Substitutions in a minibinder against a MerR family transcriptional regulator

The target is a MerR family transcriptional regulator from Actinomycetaceae, possibly a single domain of it.

Target sequence: MRFILVEQRDRYVPLPQIKEMLAQLDSGRATQEHPGKLRALASDVDVRPTPGTRIHKDELAALTGASLAEIDQLIAAGMITLDARGRMTAHAVDIVRYGKMLADAGMDIRGLRQVKNSAHAHATNVVGQLATERARNTPVAKERVVNESAEMATMMTNLYRALLAENIDVQLR

Starting binder sequence: SKFEIFEVEAKELLDWMIEKGHTLQEFAQAYYLLGSNYTDENISDEDEDKFYELMKKHFAIFRKAERERNQ

Predicted structure:
Amino acid sequence: MRFILVEQRDRYVPLPQIKEMLAQLDSGRATQEHPGKLRALASDVDVRPTPGTRIHKDELAALTGASLAEIDQLIAAGMITLDARGRMTAHAVDIVRYGKMLADAGMDIRGLRQVKNSAHAHATNVVGQLATERARNTPVAKERVVNESAEMATMMTNLYRALLAENIDVQLR
Amino acid sequence: SKFEIFEVEAKELLDWMIEKGHTLQEFAQAYYLLGSNYTDENISDEDEDKFYELMKKHFAIFRKAERERNQ
């Protein structure tokens, strides 16, 4: 029980604590014995907004270090979806990070689109399996749909990782 | 209000990080972390716009200070 409350409270960091973390980052850069706490905190939190909080393109660029041109290319490829006001979900942070890493490693846009199309198809299947619960449209049902979809996504990701590794091993023989 | 408290703290963070010579990415991460104390998924579009406009203003100030430091 305490673990759940601590997880929710871990997102509240008062300004004096932020300043202390930044001061430790400067000291850690000098000594290398105390890695920057802010860097670790940013990686742990991943500076991702909570579900429902939207990110603008210039905010995404600053958070990820990607250029606006790089982000525009991912939007044009369909990797990132904009709402009617030009905002993105919190997932865009990781999409930019991993999309850029794969592109820098030589994956072309066709490979990225294959990943996107596969994710879309799997999401459709998950949502379809939850259709009855979604139809109830109550606050409890909505929360259950969110939790069950997250569990399904985790299981599918783990299965995909195992299949990818096996198929790479087979193809490298 | 939450926005007024954030505005005061965000200005303090901005000035302090400019003085210390942090990078834009470090500032963006700290700024977003501070903002998360005052926003959640239930924020109205109107309130979200206020936080975003303030962020644009502060990022522009930070970028200008960063450029001037590198001259």

All structures here are computed, and every statement about binding is a prediction drawn from the modelled interface rather than a measurement.

Step 1 introduces H22A and N37L into the starting binder, and the modelled interaction gets weaker. Alanine gives up the loop histidine's contact with target L22. In helix 2, N37 lies against target Y12 and V13 and hydrogen-bonds to the V13 backbone, which a leucine side chain cannot do. The binder also shifts, losing the salt bridge from its E12 to target K19. Neither substitution is kept.

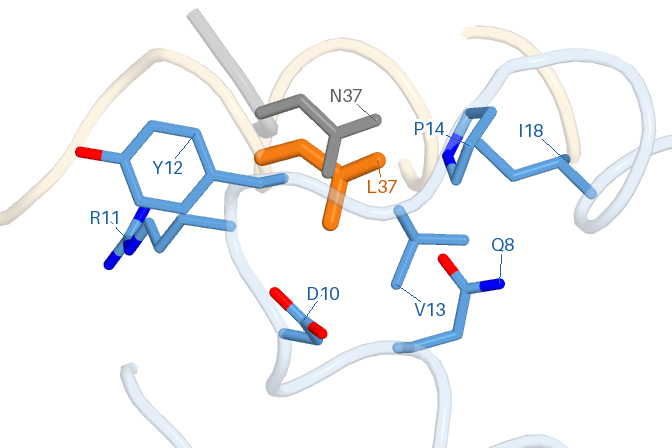
N37L near target Y12, V13 and I18, with the old side chain gray, the new one orange and target residues blue. Dashes in these pictures mark polar contacts in a single prediction; some don't hold up in repeat predictions, and the text doesn't count them.

Step 2 combines L34K and E48N, which are predicted to diminish binding sharply. The variant cannot be placed reliably on the target. L34 normally rests against target L15 and I18, a hydrophobic patch probably unsuited to lysine, while a neutral asparagine cannot reproduce the salt bridge from E48 to target R87.

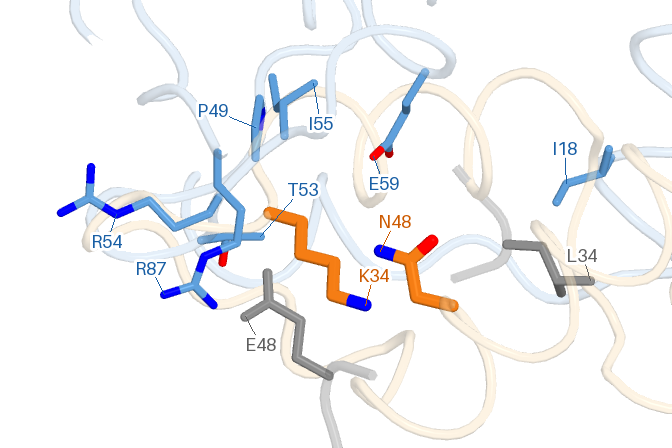
L34K and E48N overlaid on the earlier pose, near target I18 and R87.

With E9D and D49E in step 3, the modelled interaction weakens. D9 still reaches target L15, but E49 loses the salt bridge to target R85. The binder moves, and its D45 also lets go of R85. Both substitutions preserve charge, so side-chain length appears to matter.

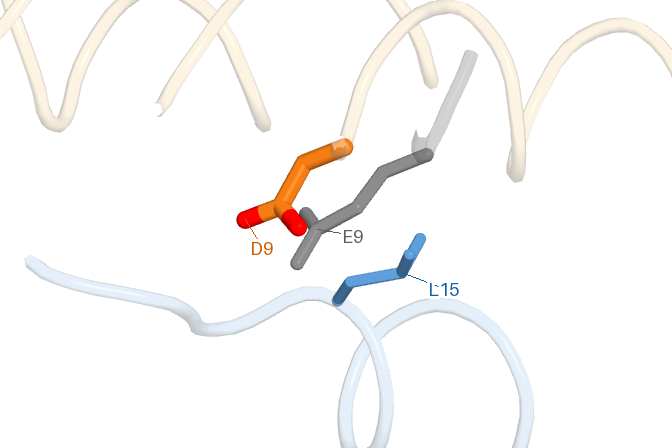
E9D beside target L15.

Step 4 makes Q29I and F59Y, and the modelled interaction gets stronger. In helix 2, Q29 only grazes target L63, whereas isoleucine settles against L38, R39 and L63. Y59, in helix 3, keeps the phenylalanine's contact with target A62. Added hydrophobic contact at position 29 is a plausible cause, though the two are not tested separately. Both are carried forward in the best design so far.

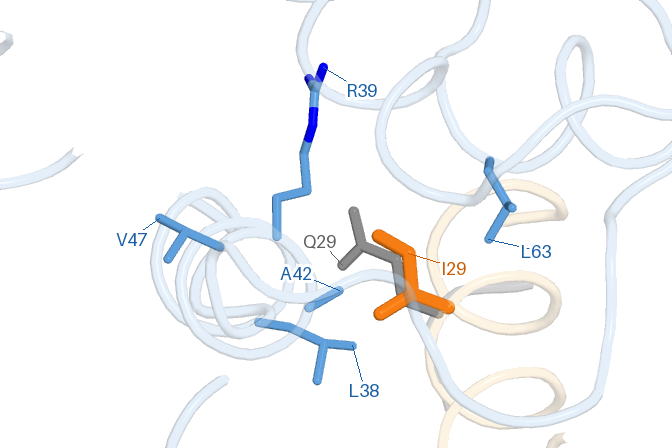
Q29I among target L38, R39, V47 and L63.

A28V, alone in step 5, is predicted to diminish binding greatly. A28 sits against target A62 and L63, but valine retains only A62. The binder is displaced, and its Q25 loses a hydrogen bond to the target L63 backbone. Helix 2 seems to approach too closely here to admit a branched side chain.

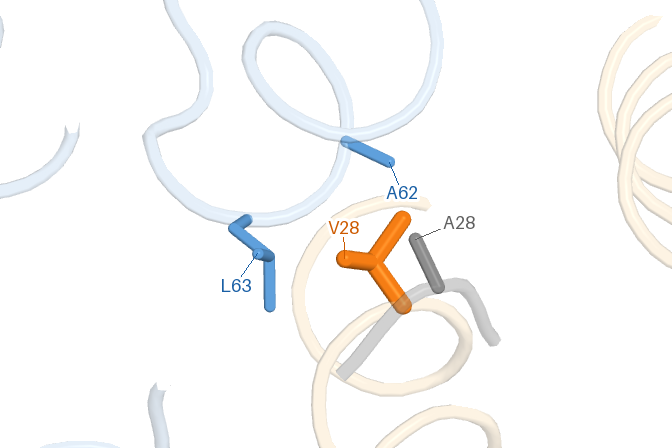
A28V against target A62 and L63.

Step 6, I29L, leaves predicted binding essentially unchanged. Leucine loses the contacts with target L38 and R39 and only brushes L63. Gains elsewhere, including a hydrogen bond from binder E48 to target H56, may compensate. Isoleucine stays.

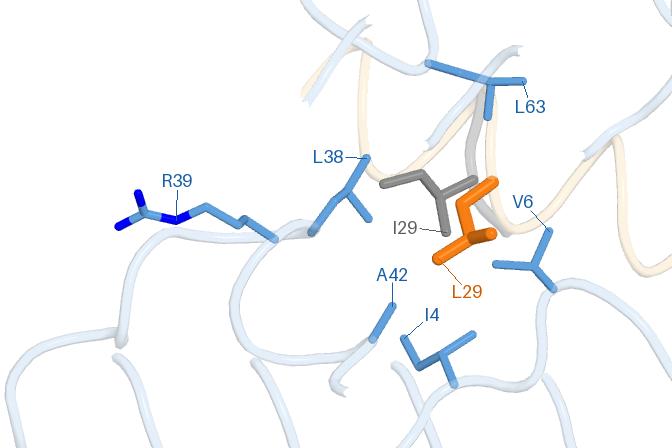
I29L near target L38, R39 and L63.

In step 7, L33N is predicted to boost binding. The helix 2 leucine makes only glancing contact with target I18 and L38, while N33 forms a backbone hydrogen bond with target R48. A polar residue apparently serves better beside this target loop than an underused hydrophobic one. The variant becomes the best design so far.

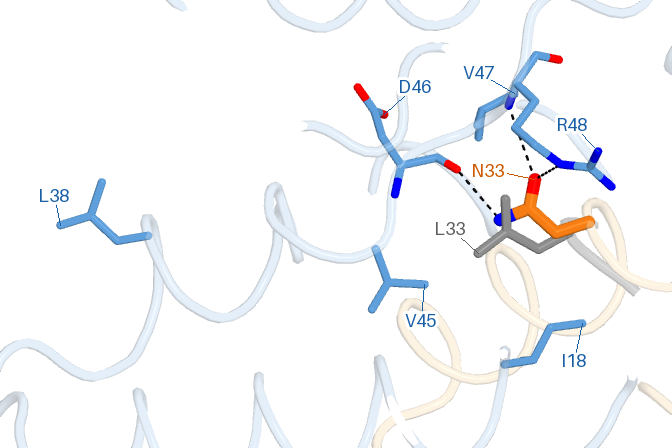
L33N near target I18, L38 and V45 to R48.

Step 8 brings together E26D, Y32P, E41L and M55Q, and the modelled interaction gets much weaker. No dependable arrangement of the complex emerges. Proline is a likely culprit, since it can disrupt helix 2 and removes a tyrosine that lies against target V47, T53 and I55 and hydrogen-bonds to the R48 backbone. The other substitutions may contribute.

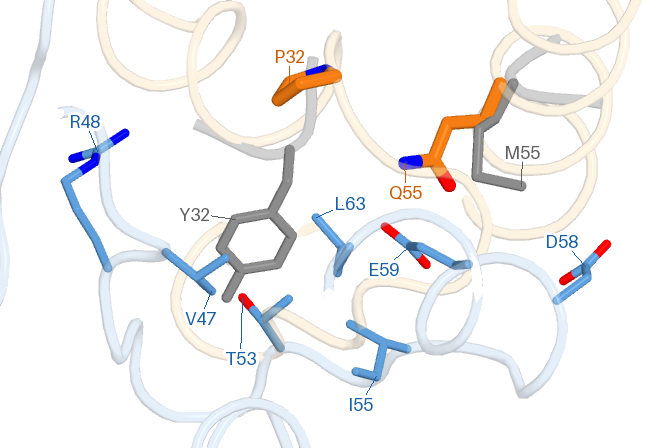
Y32P and M55Q overlaid on the earlier pose, near target V47, R48, I55 and E59.

A30M, E41L, E48D and Y52Q, in step 9, are predicted to diminish binding substantially. M30 gains contact with target I18, L22 and V45, and L41 still meets target G52. In helix 3, however, D48 pairs with target R87 but no longer R85, and Q52 trades the tyrosine's hydrogen bond to target D58 for bonds to H56 and the R54 backbone. The new contacts evidently do not compensate, though no single cause stands out.

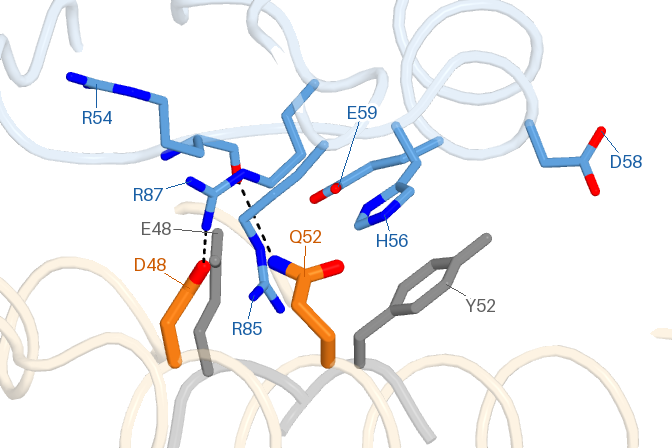
Y52Q and E48D near target R54, H56, D58, R85 and R87.

Step 10 applies E9D, L13Q, L24Y and A28Y, and predicted binding falls steeply. The binder's position becomes uncertain. L13Q puts a polar group where leucine meets target L15, and the tyrosines bring bulky rings to the close approach at target A62 and L63. Crowding at position 28 would agree with step 5.

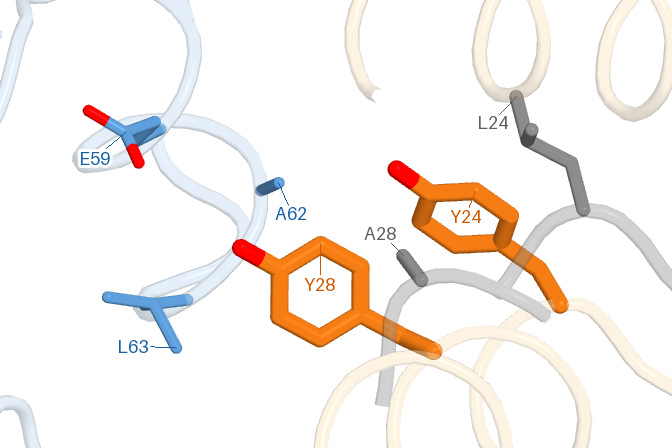
A28Y and L24Y near target A62 and L63.

The modelled interaction is also far weaker in step 11, with L13A, L24A, D49P and Y52F. Without a trustworthy complex, only the original contacts offer clues. The alanines shorten side chains that reach target L15 and A62, proline removes the acid paired with target R85 and may distort helix 3, and phenylalanine lacks the hydroxyl for bonding to target D58.

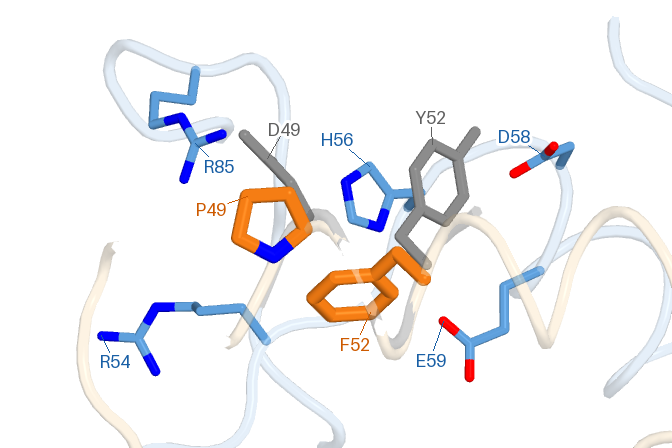
Y52F and D49P overlaid on the earlier pose, near target H56, D58 and R85.

Step 12 tries T39V and D45E, which are predicted to diminish binding severely. The variant has no well-defined placement. The loop residue T39 only skims target T53, while D45 forms a salt bridge with target R85. A longer acid may fit there poorly, but these contacts hardly explain so large a loss.

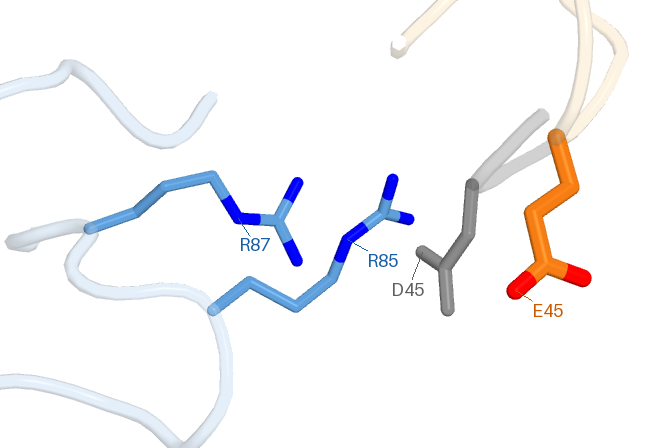
D45E near target R85 and R87.

In step 13, E9K, L24D, E26R and E41R make the modelled interaction much weaker. R26 replaces a salt bridge to target R29 with one to target D26 and also contacts target L22 and L25, while K9 and R41 remain marginal. D24 loses the leucine's hold on target A62, and binder M17 and Y59 lose their contacts with target L22 and A62, respectively. These hydrophobic losses may outweigh what the arginine offers.

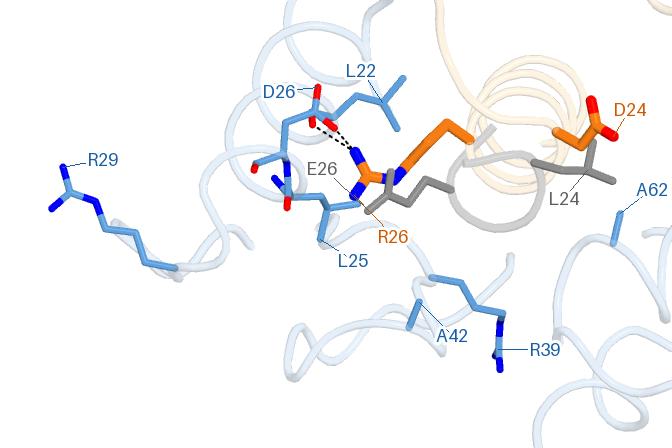
E26R and L24D near target L22, L25, D26, R29 and A62.

Step 14 pairs M17A with Y32D, and predicted binding drops markedly. Alanine in helix 1 no longer reaches target L22. D32 forfeits the tyrosine's contacts with target V47, R48, T53 and I55 and puts a negative charge near target E59, where repulsion is likely. As in step 8, losing Y32 accompanies a large decline, although it is never replaced alone.

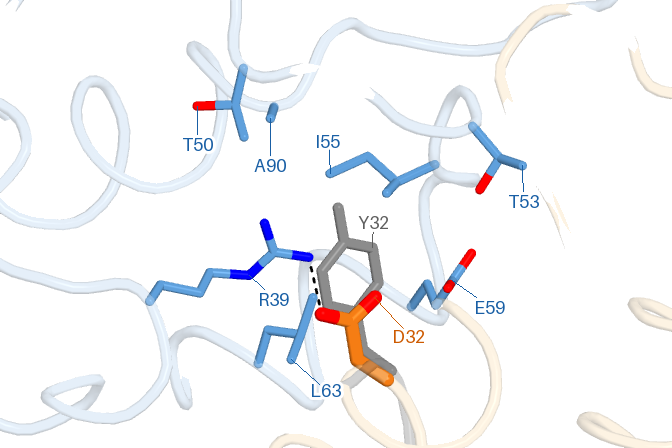
Y32D near target T53, I55 and E59.

Step 15 introduces W16Y, G35K, D40N and M55Q, which together are predicted to boost binding. Y16 preserves the tryptophan's contacts with target K19 and L22, and N40 stays peripheral. Where glycine offered no lasting contact, K35 forms a salt bridge with target E59 and a hydrogen bond to the R54 backbone. Q55 adds a hydrogen bond to the same E59, and binder T39 gains one to target T53. Better polar pairing around E59 is a reasonable explanation, though no substitution is isolated. All four enter the best design so far.

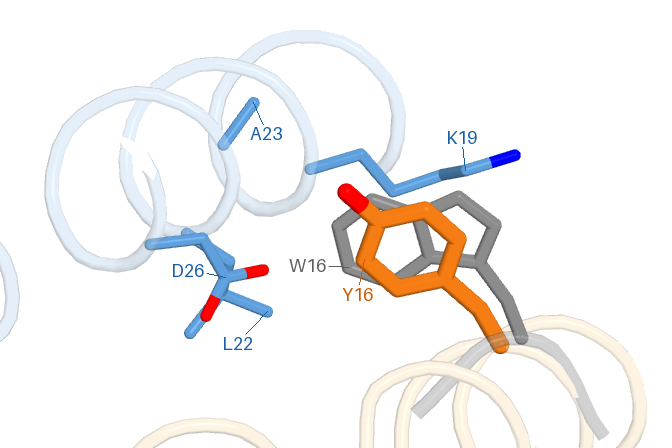
W16Y beside target K19 and L22.

With A30P and N40D in step 16, the modelled interaction gets weaker. P30 contacts target L22, and position 40 remains at the fringe near target G52. However, binder H22 loses its contact with target L22, and binder E26 its salt bridge to target R29. Proline may distort helix 2 enough to cause this.

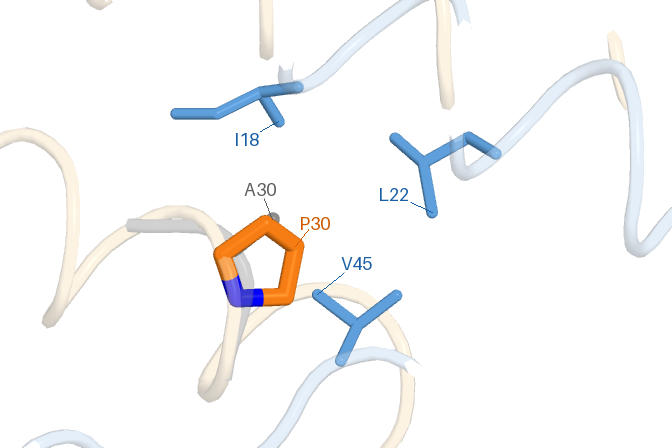
A30P near target I18, L22 and V45.

Step 17, E26Q with F51I, makes no appreciable difference to predicted binding. Q26 gives up the salt bridge to target R29 and the contact with target L25, and neither residue at position 51 engages the target consistently. The salt bridge thus looks dispensable, perhaps because neutralizing position 26 also eases repulsion from nearby target D26. Neither substitution is adopted.

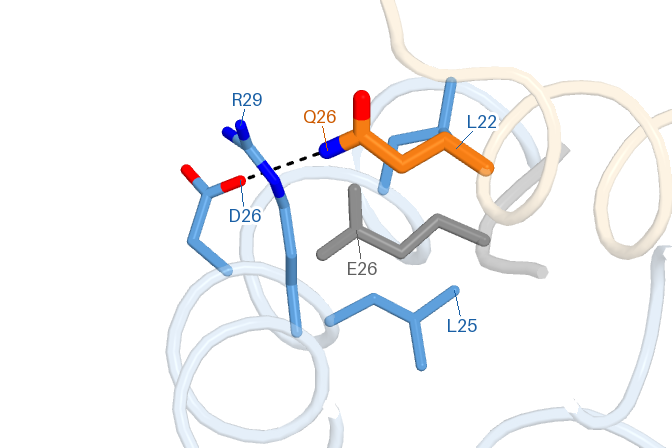
E26Q near target L25, D26 and R29.

The best design overall comes from step 15. It carries W16Y, Q29I, L33N, G35K, D40N, M55Q and F59Y, and is predicted to bind far more strongly than the starting design, with a confidently modelled interface.

Final binder sequence: SKFEIFEVEAKELLDYMIEKGHTLQEFAIAYYNLKSNYTNENISDEDEDKFYELQKKHYAIFRKAERERNQ

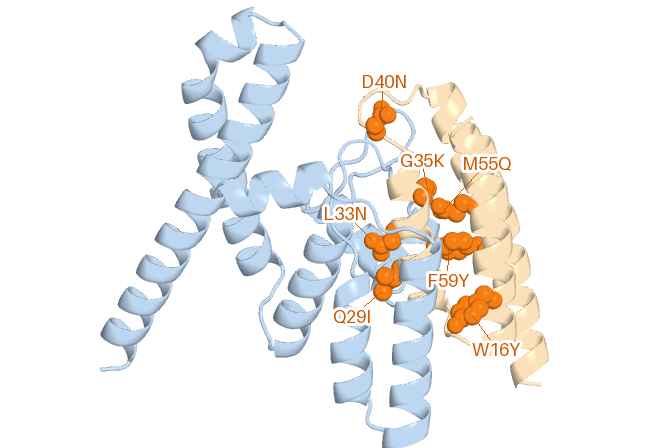
The final complex, with the target pale blue, the binder pale orange and side chains that differ from the start as orange spheres.

The predictions favor a binder that covers target L15, I18 and L22 with hydrophobic side chains, here L13, Y16, M17 and L34. Against target A62 and L63, they favor leucine at binder position 24, a small alanine at 28 and isoleucine or leucine at 29. The target stretch from V45 to I55 suits binder Y32, which offers both an aromatic ring and hydrogen bonding, and N33, which in the final model bonds to the backbone of target V45 and D46. Binder N37 similarly engages the backbone of target V13.

Around the target's charged residues, the predictions favor binder K35 and Q55 at E59, Y52 at H56 and D58, and the acids D45, E48 and D49, at their original lengths, facing R85 and R87. The clearest thing to avoid is extra bulk at binder position 28. Variants with proline in the contacting helices, an acid at 32, or a charge at 24 or 34 are also predicted to bind less well, though each of these features appears only alongside other substitutions.